Interviewer: What surface does this minibinder cover?

Designer: Several strands and adjoining loops of an integrase DNA-binding domain-containing protein from Sphingomonadaceae. All structures and binding effects here are computed, not measured.

Interviewer: The target sequence is: MGKLTGAQVRDIKIPGRYLDGDGLSLMITGSQKGYWVLRATVNGRRRDIGLGSLDLVKLARSREAAIDMRRDIQRGIAPVAEQKPNQ

The starting binder is: PNYLTVPLGGNGYSAIGVRKLEDNFFEIVYMKDGKLYIADAELPDDVDVSSMSSKEIAKAIGSYGEERFSNVFEVEEKDKPAVIERAEKWFQQ

Modelled complex:
Amino acid sequence: MGKLTGAQVRDIKIPGRYLDGDGLSLMITGSQKGYWVLRATVNGRRRDIGLGSLDLVKLARSREAAIDMRRDIQRGIAPVAEQKPNQ
Amino acid sequence: PNYLTVPLGGNGYSAIGVRKLEDNFFEIVYMKDGKLYIADAELPDDVDVSSMSSKEIAKAIGSYGEERFSNVFEVEEKDKPAVIERAEKWFQQ
């Protein structure tokens, strides 16, 4: 189980997927480009749920969003498609 | 180089490396039509991967085709050497 640090997130340059744990990962697509992804099973199907770009969403925020999303999925609430602007 | 040609969509692709993300879910780095890609790939839940090598997994992924890929993106030329070097190590596991 990999856990990212703020320093690692800042310093990663090689494109690829970097795991944080519990379904959360950082996808680096190029120089200073990336996005956070939560992988979860929704209604028996694997889904990749985008949690925001790296330049707008910091590590701590991505973890909070992932926790909220996983909780919604456990409760049967449709992720991403439901607009819940004020959690 | 530790690559493997796999049949994807009627053409062969070169799998540079495959690693397990979780369960039957994998990251694959591959070349297609002279371009390098990174994708996530899934094998059906009833495929037992516990006894499969990374190369066997790459062949299985290829047999199910690109429809099981997600988060596909092309690696820029400047990043290819580093991506390849990182991915080749996965076939050593």

Each trial alters the parent, the best binder so far. Its Phe25 rests against target Arg39 and Arg46, and its Asn71 hydrogen-bonds to target Asp48. Would F25Y/N71F strengthen the grip?

Designer: No, predicted binding stays roughly where it was, so the parent stands. Tyr25 keeps target Arg39 and hydrogen-bonds to Asp48, while Phe71 lies against target Met27, Tyr35, Val37 and Asp48. Gains and losses may cancel.

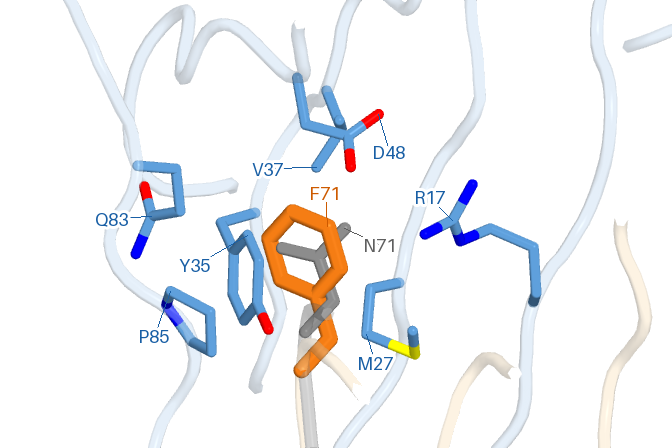
N71F is shown with the old side chain gray, the new one orange, and target residues, including Met27, Tyr35, Val37 and Asp48, blue. Only one of the repeated predictions is pictured each time, with dashes for its possible hydrogen bonds; the text goes by what most predictions agree on, which may be fewer bonds.

Interviewer: Binder Lys78 grazes target Ser31, while the binder's Tyr37 and Ala60 make no lasting contact. How would Y37F/A60V/K78E fare?

Designer: Likely better, and it becomes the parent. None of the new side chains steadily touches the target, so contacts don't explain the gain, and no single swap earns the credit.

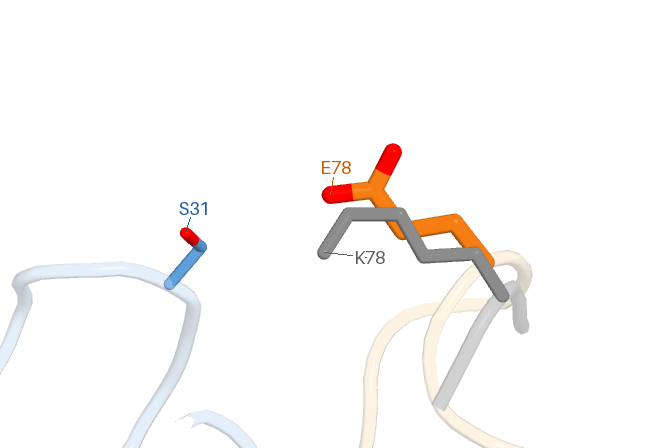
K78E is shown with target Ser31.

Interviewer: In the binder's strands, Leu21 lies against target Arg17 and Leu19, and Glu27 hydrogen-bonds to that arginine's backbone. Does L21Q/E27D weaken the interaction?

Designer: Yes, greatly, in the prediction. Gln21 hydrogen-bonds to target Arg39, but Asp27 hardly reaches target Arg17, and binder Arg86 leaves target Ile14. Lost hydrophobic packing and an acid too short for the backbone bond could both contribute.

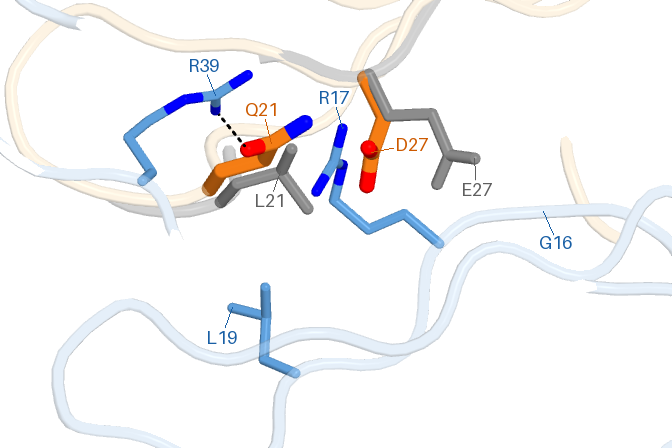
L21Q/E27D is shown with target Gly16, Arg17, Leu19 and Arg39.

Interviewer: Binder loop residues Pro7, Asp46 and Ser51 have no stable target partners. Your verdict on P7D/D46E/S51D: tighter, looser or the same?

Designer: About the same, as modelled. The replacements also stay out of contact, probably leaving the added charge too remote to matter.

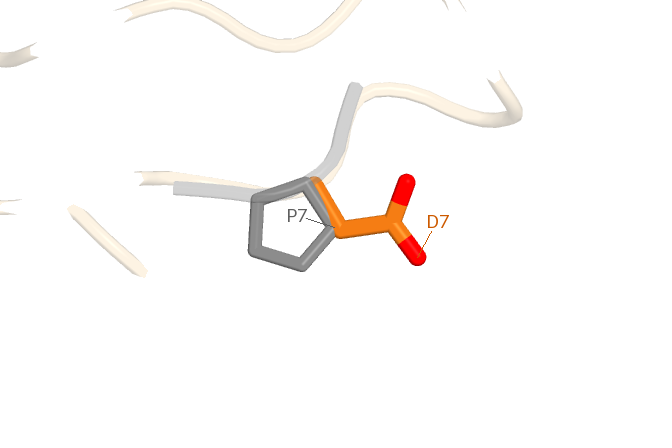
P7D is shown with no target residue close enough to draw.

Interviewer: Binder Glu27 holds the target's Arg17 backbone. On the binder's third strand, Asp40 forms a salt bridge with target Arg17 near Asp48, and Glu42 bridges target Arg39 and Arg46. What is the expected effect of E27T/D40N/E42S?

Designer: It is expected to diminish binding sharply. Asn40 hydrogen-bonds to target Arg17, but Thr27 loses contact and Ser42 only brushes target Arg39. Removing these acids together probably leaves an arginine-rich surface poorly matched.

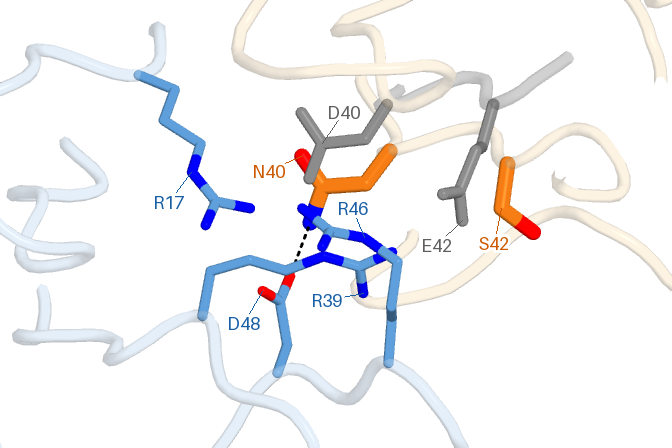
D40N/E42S is shown with target Arg17, Arg39, Arg46 and Asp48.

Interviewer: In this parent, Phe25 contacts target Arg17 and Arg39, Glu27 has its backbone bond, and Asn71 hydrogen-bonds to target Asp48 and Lys84. Which binds more tightly, F25W/E27D/N71K or the parent?

Designer: The parent is predicted to. Trp25 retains target Arg39, Lys71 pairs with target Asp48, and binder Arg86 shifts from target Ile14 to the Arg17 backbone. Asp27 again falls short, a loss these contacts apparently cannot repay.

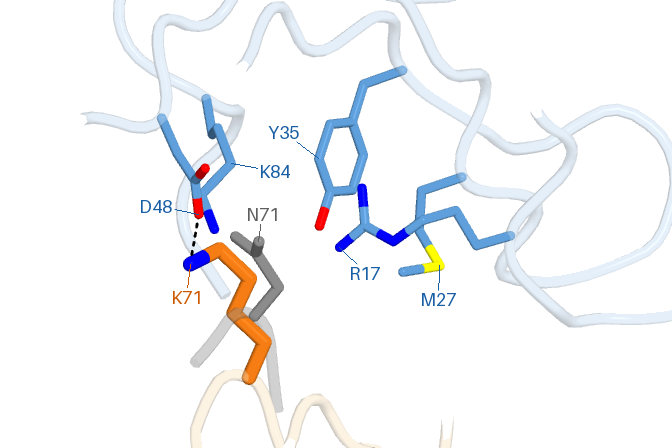
N71K is shown with target Arg17, Met27, Tyr35, Asp48 and Lys84.

Interviewer: Binder Leu4 is in a loop off the interface, and Phe25 leans on target Arg17 and Arg39. Would L4D/F25Y strengthen the grip?

Designer: No, computed binding hardly moves. Asp4 finds no partner, while Tyr25 keeps target Arg39 and trades Arg17 packing for a hydrogen bond to Asp48. Either ring seems adequate.

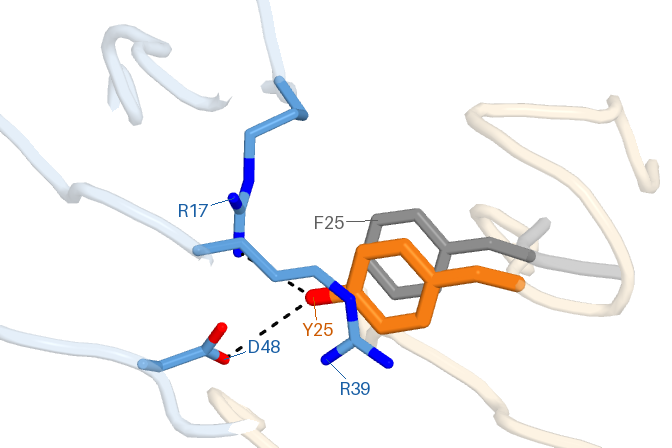
F25Y is shown with target Arg17, Arg39 and Asp48.

Interviewer: In one binder loop, Asn71 bonds to target Asp48 and Lys84, and Phe73 covers target Pro15 and Thr29. How would N71K/F73S fare?

Designer: Likely far worse than the parent. Lys71 rests against target Asp48, but Ser73 makes no lasting contact. Serine probably cannot replace a broad ring against proline, though the lysine may share the blame.

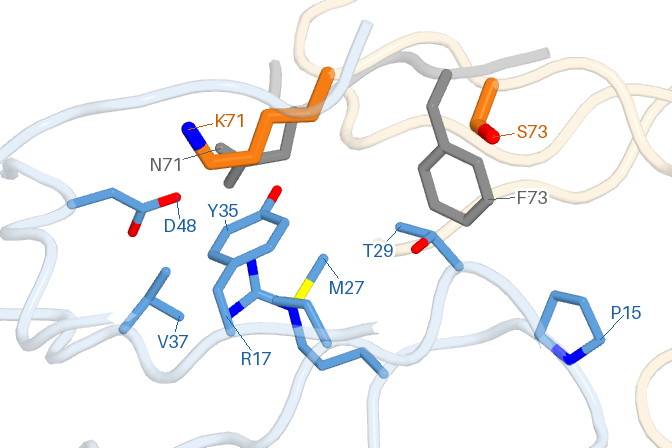
N71K/F73S is shown with target residues including Pro15, Thr29 and Asp48.

Interviewer: Binder Thr5, Lys20 and Phe37 lack persistent target contacts. Does T5I/K20E/F37Y weaken the interaction?

Designer: No, the modelled interaction is essentially unaffected, and the replacements remain unengaged. Since this restores binder Tyr37, it hints that Y37F is not essential to the earlier gain.

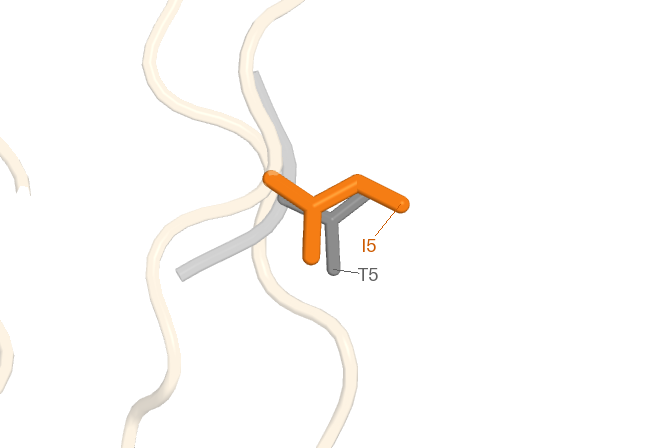
T5I is shown with no target residue nearby.

Interviewer: Binder Asp40 pairs with target Arg17 but sits near another acid, target Asp48. The binder's loop residue Val72 has no regular partner. Is D40S/V72E tighter, looser or the same?

Designer: Tighter, by prediction, and it becomes the parent. Ser40 hydrogen-bonds to target Arg17, while Glu72 stays unengaged. Binder Glu22, Glu27 and Asn71 gain contacts with target Leu19, Gly16 and Tyr35 respectively, though binder Arg86 loses packing against target Tyr18. Serine plausibly relieves repulsion from Asp48, but neither swap is tested alone.

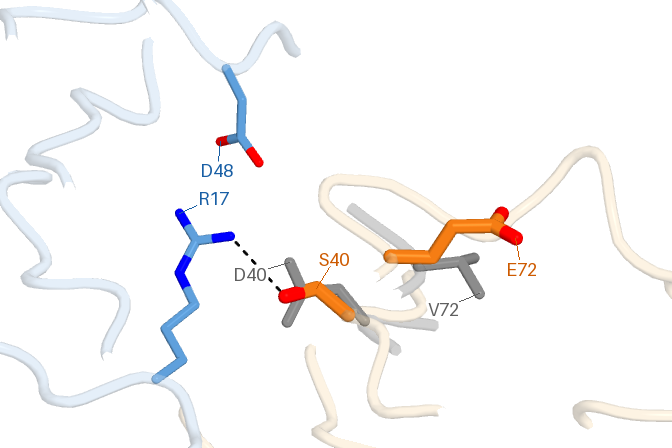
D40S/V72E is shown with target Arg17 and Asp48.

Interviewer: On the binder's first strand, Arg19 bonds to the target's Arg17 backbone, while Glu22 touches target Leu19 and pairs with Arg39. What should we expect from R19Q/E22I?

Designer: A large drop in predicted binding. The binder sits differently, with Gln19 skimming target Ser53 and Ile22 against target Tyr35. The original polar contacts may help set its orientation.

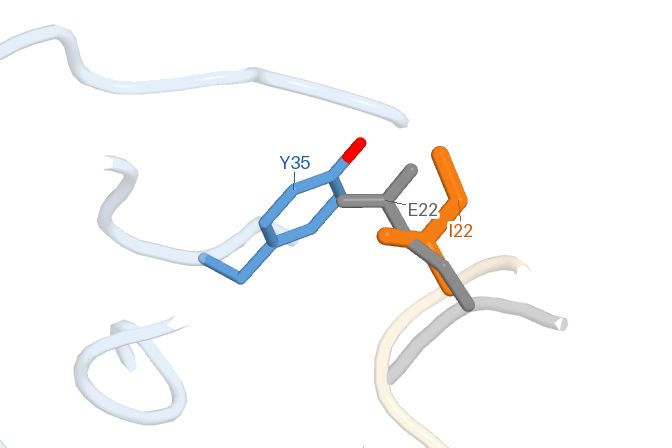
E22I is shown with target Tyr35, the old binder laid onto the new pose.

Interviewer: Binder Ser40 bonds to target Arg17, and Glu42 bridges target Arg39 and Arg46. Binder Asn71 bonds to target Arg17 and Tyr35 and touches Met27 and Asp48. Which binds more tightly, S40Y/E42V/N71D or the parent?

Designer: The parent, as computed. Tyr40 reaches target Met27 and the Arg17 backbone, but Val42 forfeits the salt bridges. Asp71 pairs with target Lys84 yet sits near Asp48. Lost attraction and renewed repulsion probably outweigh the gains.

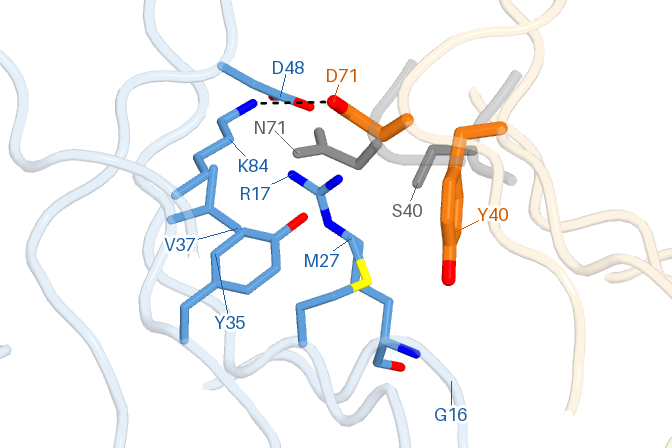
S40Y/N71D is shown with target residues including Arg17, Met27, Asp48 and Lys84.

Interviewer: Binder Asn71 has those same partners, Phe73 covers target Pro15, Met27 and Thr29, and binder Glu76 pairs with target Lys33. Would N71T/F73R/E76N strengthen the grip?

Designer: No, it weakens the predicted grip. Thr71 keeps the packing without the hydrogen bonds, Arg73 makes only glancing contacts, and Asn76 merely brushes target Thr29. Losing the bonds, the ring or the salt bridge could each matter.

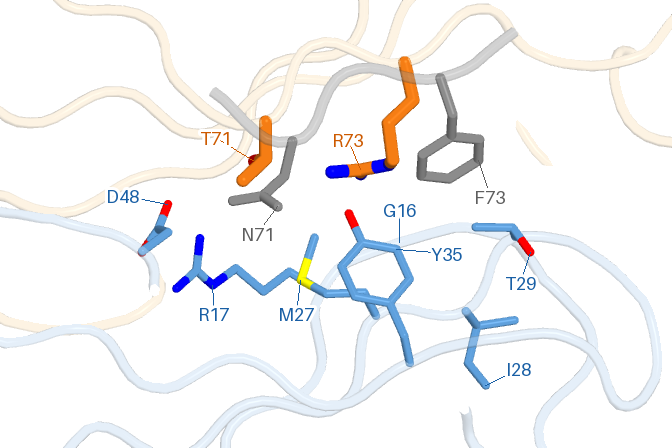
N71T/F73R is shown with target residues including Arg17, Met27, Thr29, Tyr35 and Asp48.

Interviewer: Neither Tyr13, in a binder loop, nor Tyr30, on its second strand, steadily meets the target. How would Y13Q/Y30F fare?

Designer: Likely on par with the parent. Neither replacement engages the target, which may explain why, although binder Glu27 adds packing against target Arg17.

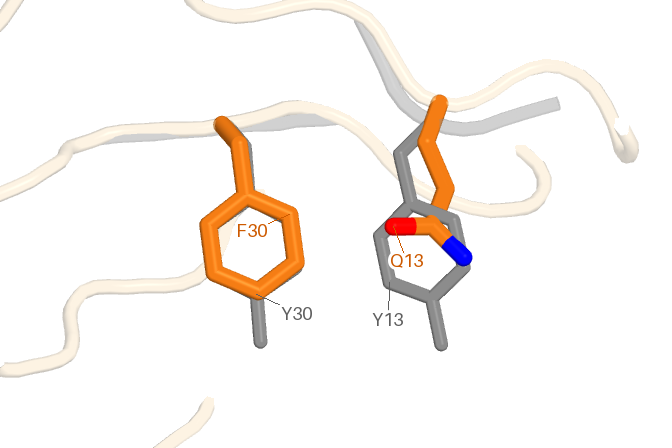
Y13Q/Y30F is shown with no target residue within drawing range.

Interviewer: Binder Met31 and Ser63, like Tyr13, lack lasting contacts. Does Y13Q/M31E/S63K weaken the interaction?

Designer: No, predicted binding is essentially unchanged. The new charges stay off the interface, where they seem tolerated.

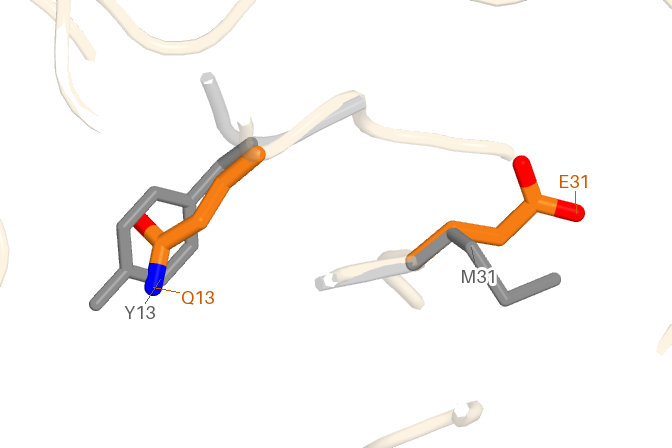
Y13Q/M31E is shown with no target residue nearby.

Interviewer: Binder Glu27 touches target Gly16 and bonds to the Arg17 backbone, while binder Glu76 pairs with target Lys33. Your verdict on E27K/E76K?

Designer: Far looser, by prediction. The variant cannot be placed reliably, so its contacts are unknown. Reversing both charges plausibly creates repulsion from this basic surface.

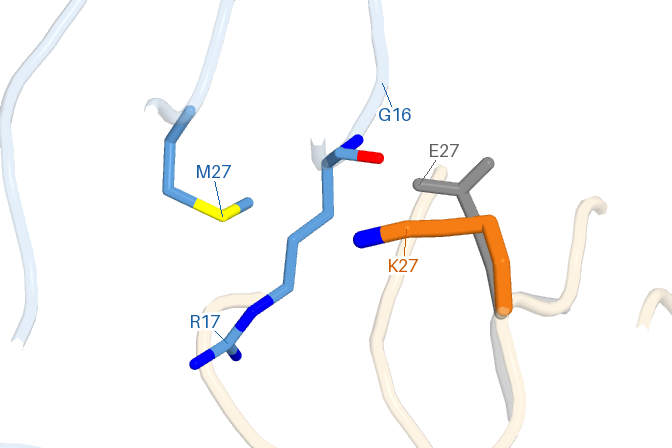
E27K is shown with target Gly16, Arg17 and Met27, the variant laid onto the parent's pose.

Interviewer: Which design is best overall?

Designer: The one carrying Y37F/A60V/K78E and D40S/V72E. It is predicted to bind far better than the start, with a confidently modelled interface.

Its sequence is: PNYLTVPLGGNGYSAIGVRKLEDNFFEIVYMKDGKLFIASAELPDDVDVSSMSSKEIAKVIGSYGEERFSNEFEVEEEDKPAVIERAEKWFQQ

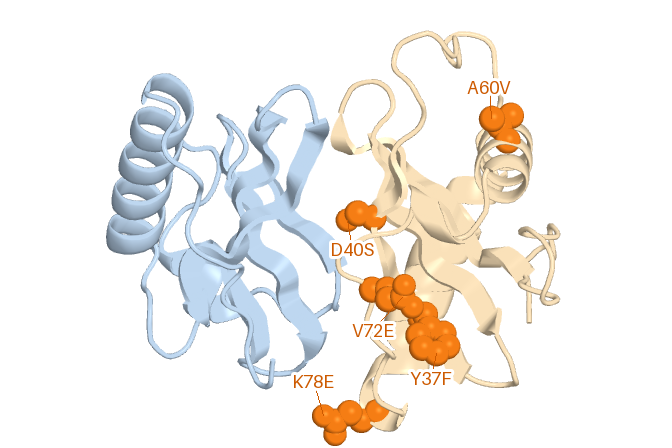
The whole final complex is shown with the target pale blue, the binder pale orange, and side chains differing from the start as orange spheres.

Interviewer: What does this target want from a binder?

Designer: The predictions favor binder Arg19 and Glu27 bonding to the target's Arg17 backbone, with glutamates at binder positions 22, 42 and 76 meeting the target's basic Arg39, Arg46 and Lys33. For packing, they favor Leu21 against target Leu19, Phe73 against target Pro15, and phenylalanine or tyrosine at binder position 25. Near target Asp48, they favor the binder's neutral, polar Ser40 and Asn71.

Because the swaps come in groups, each preference is an inference. Still, the predictions argue against shortening binder Glu27, removing or reversing the salt-bridging glutamates, making binder positions 21 or 73 polar, and placing an acid beside target Asp48.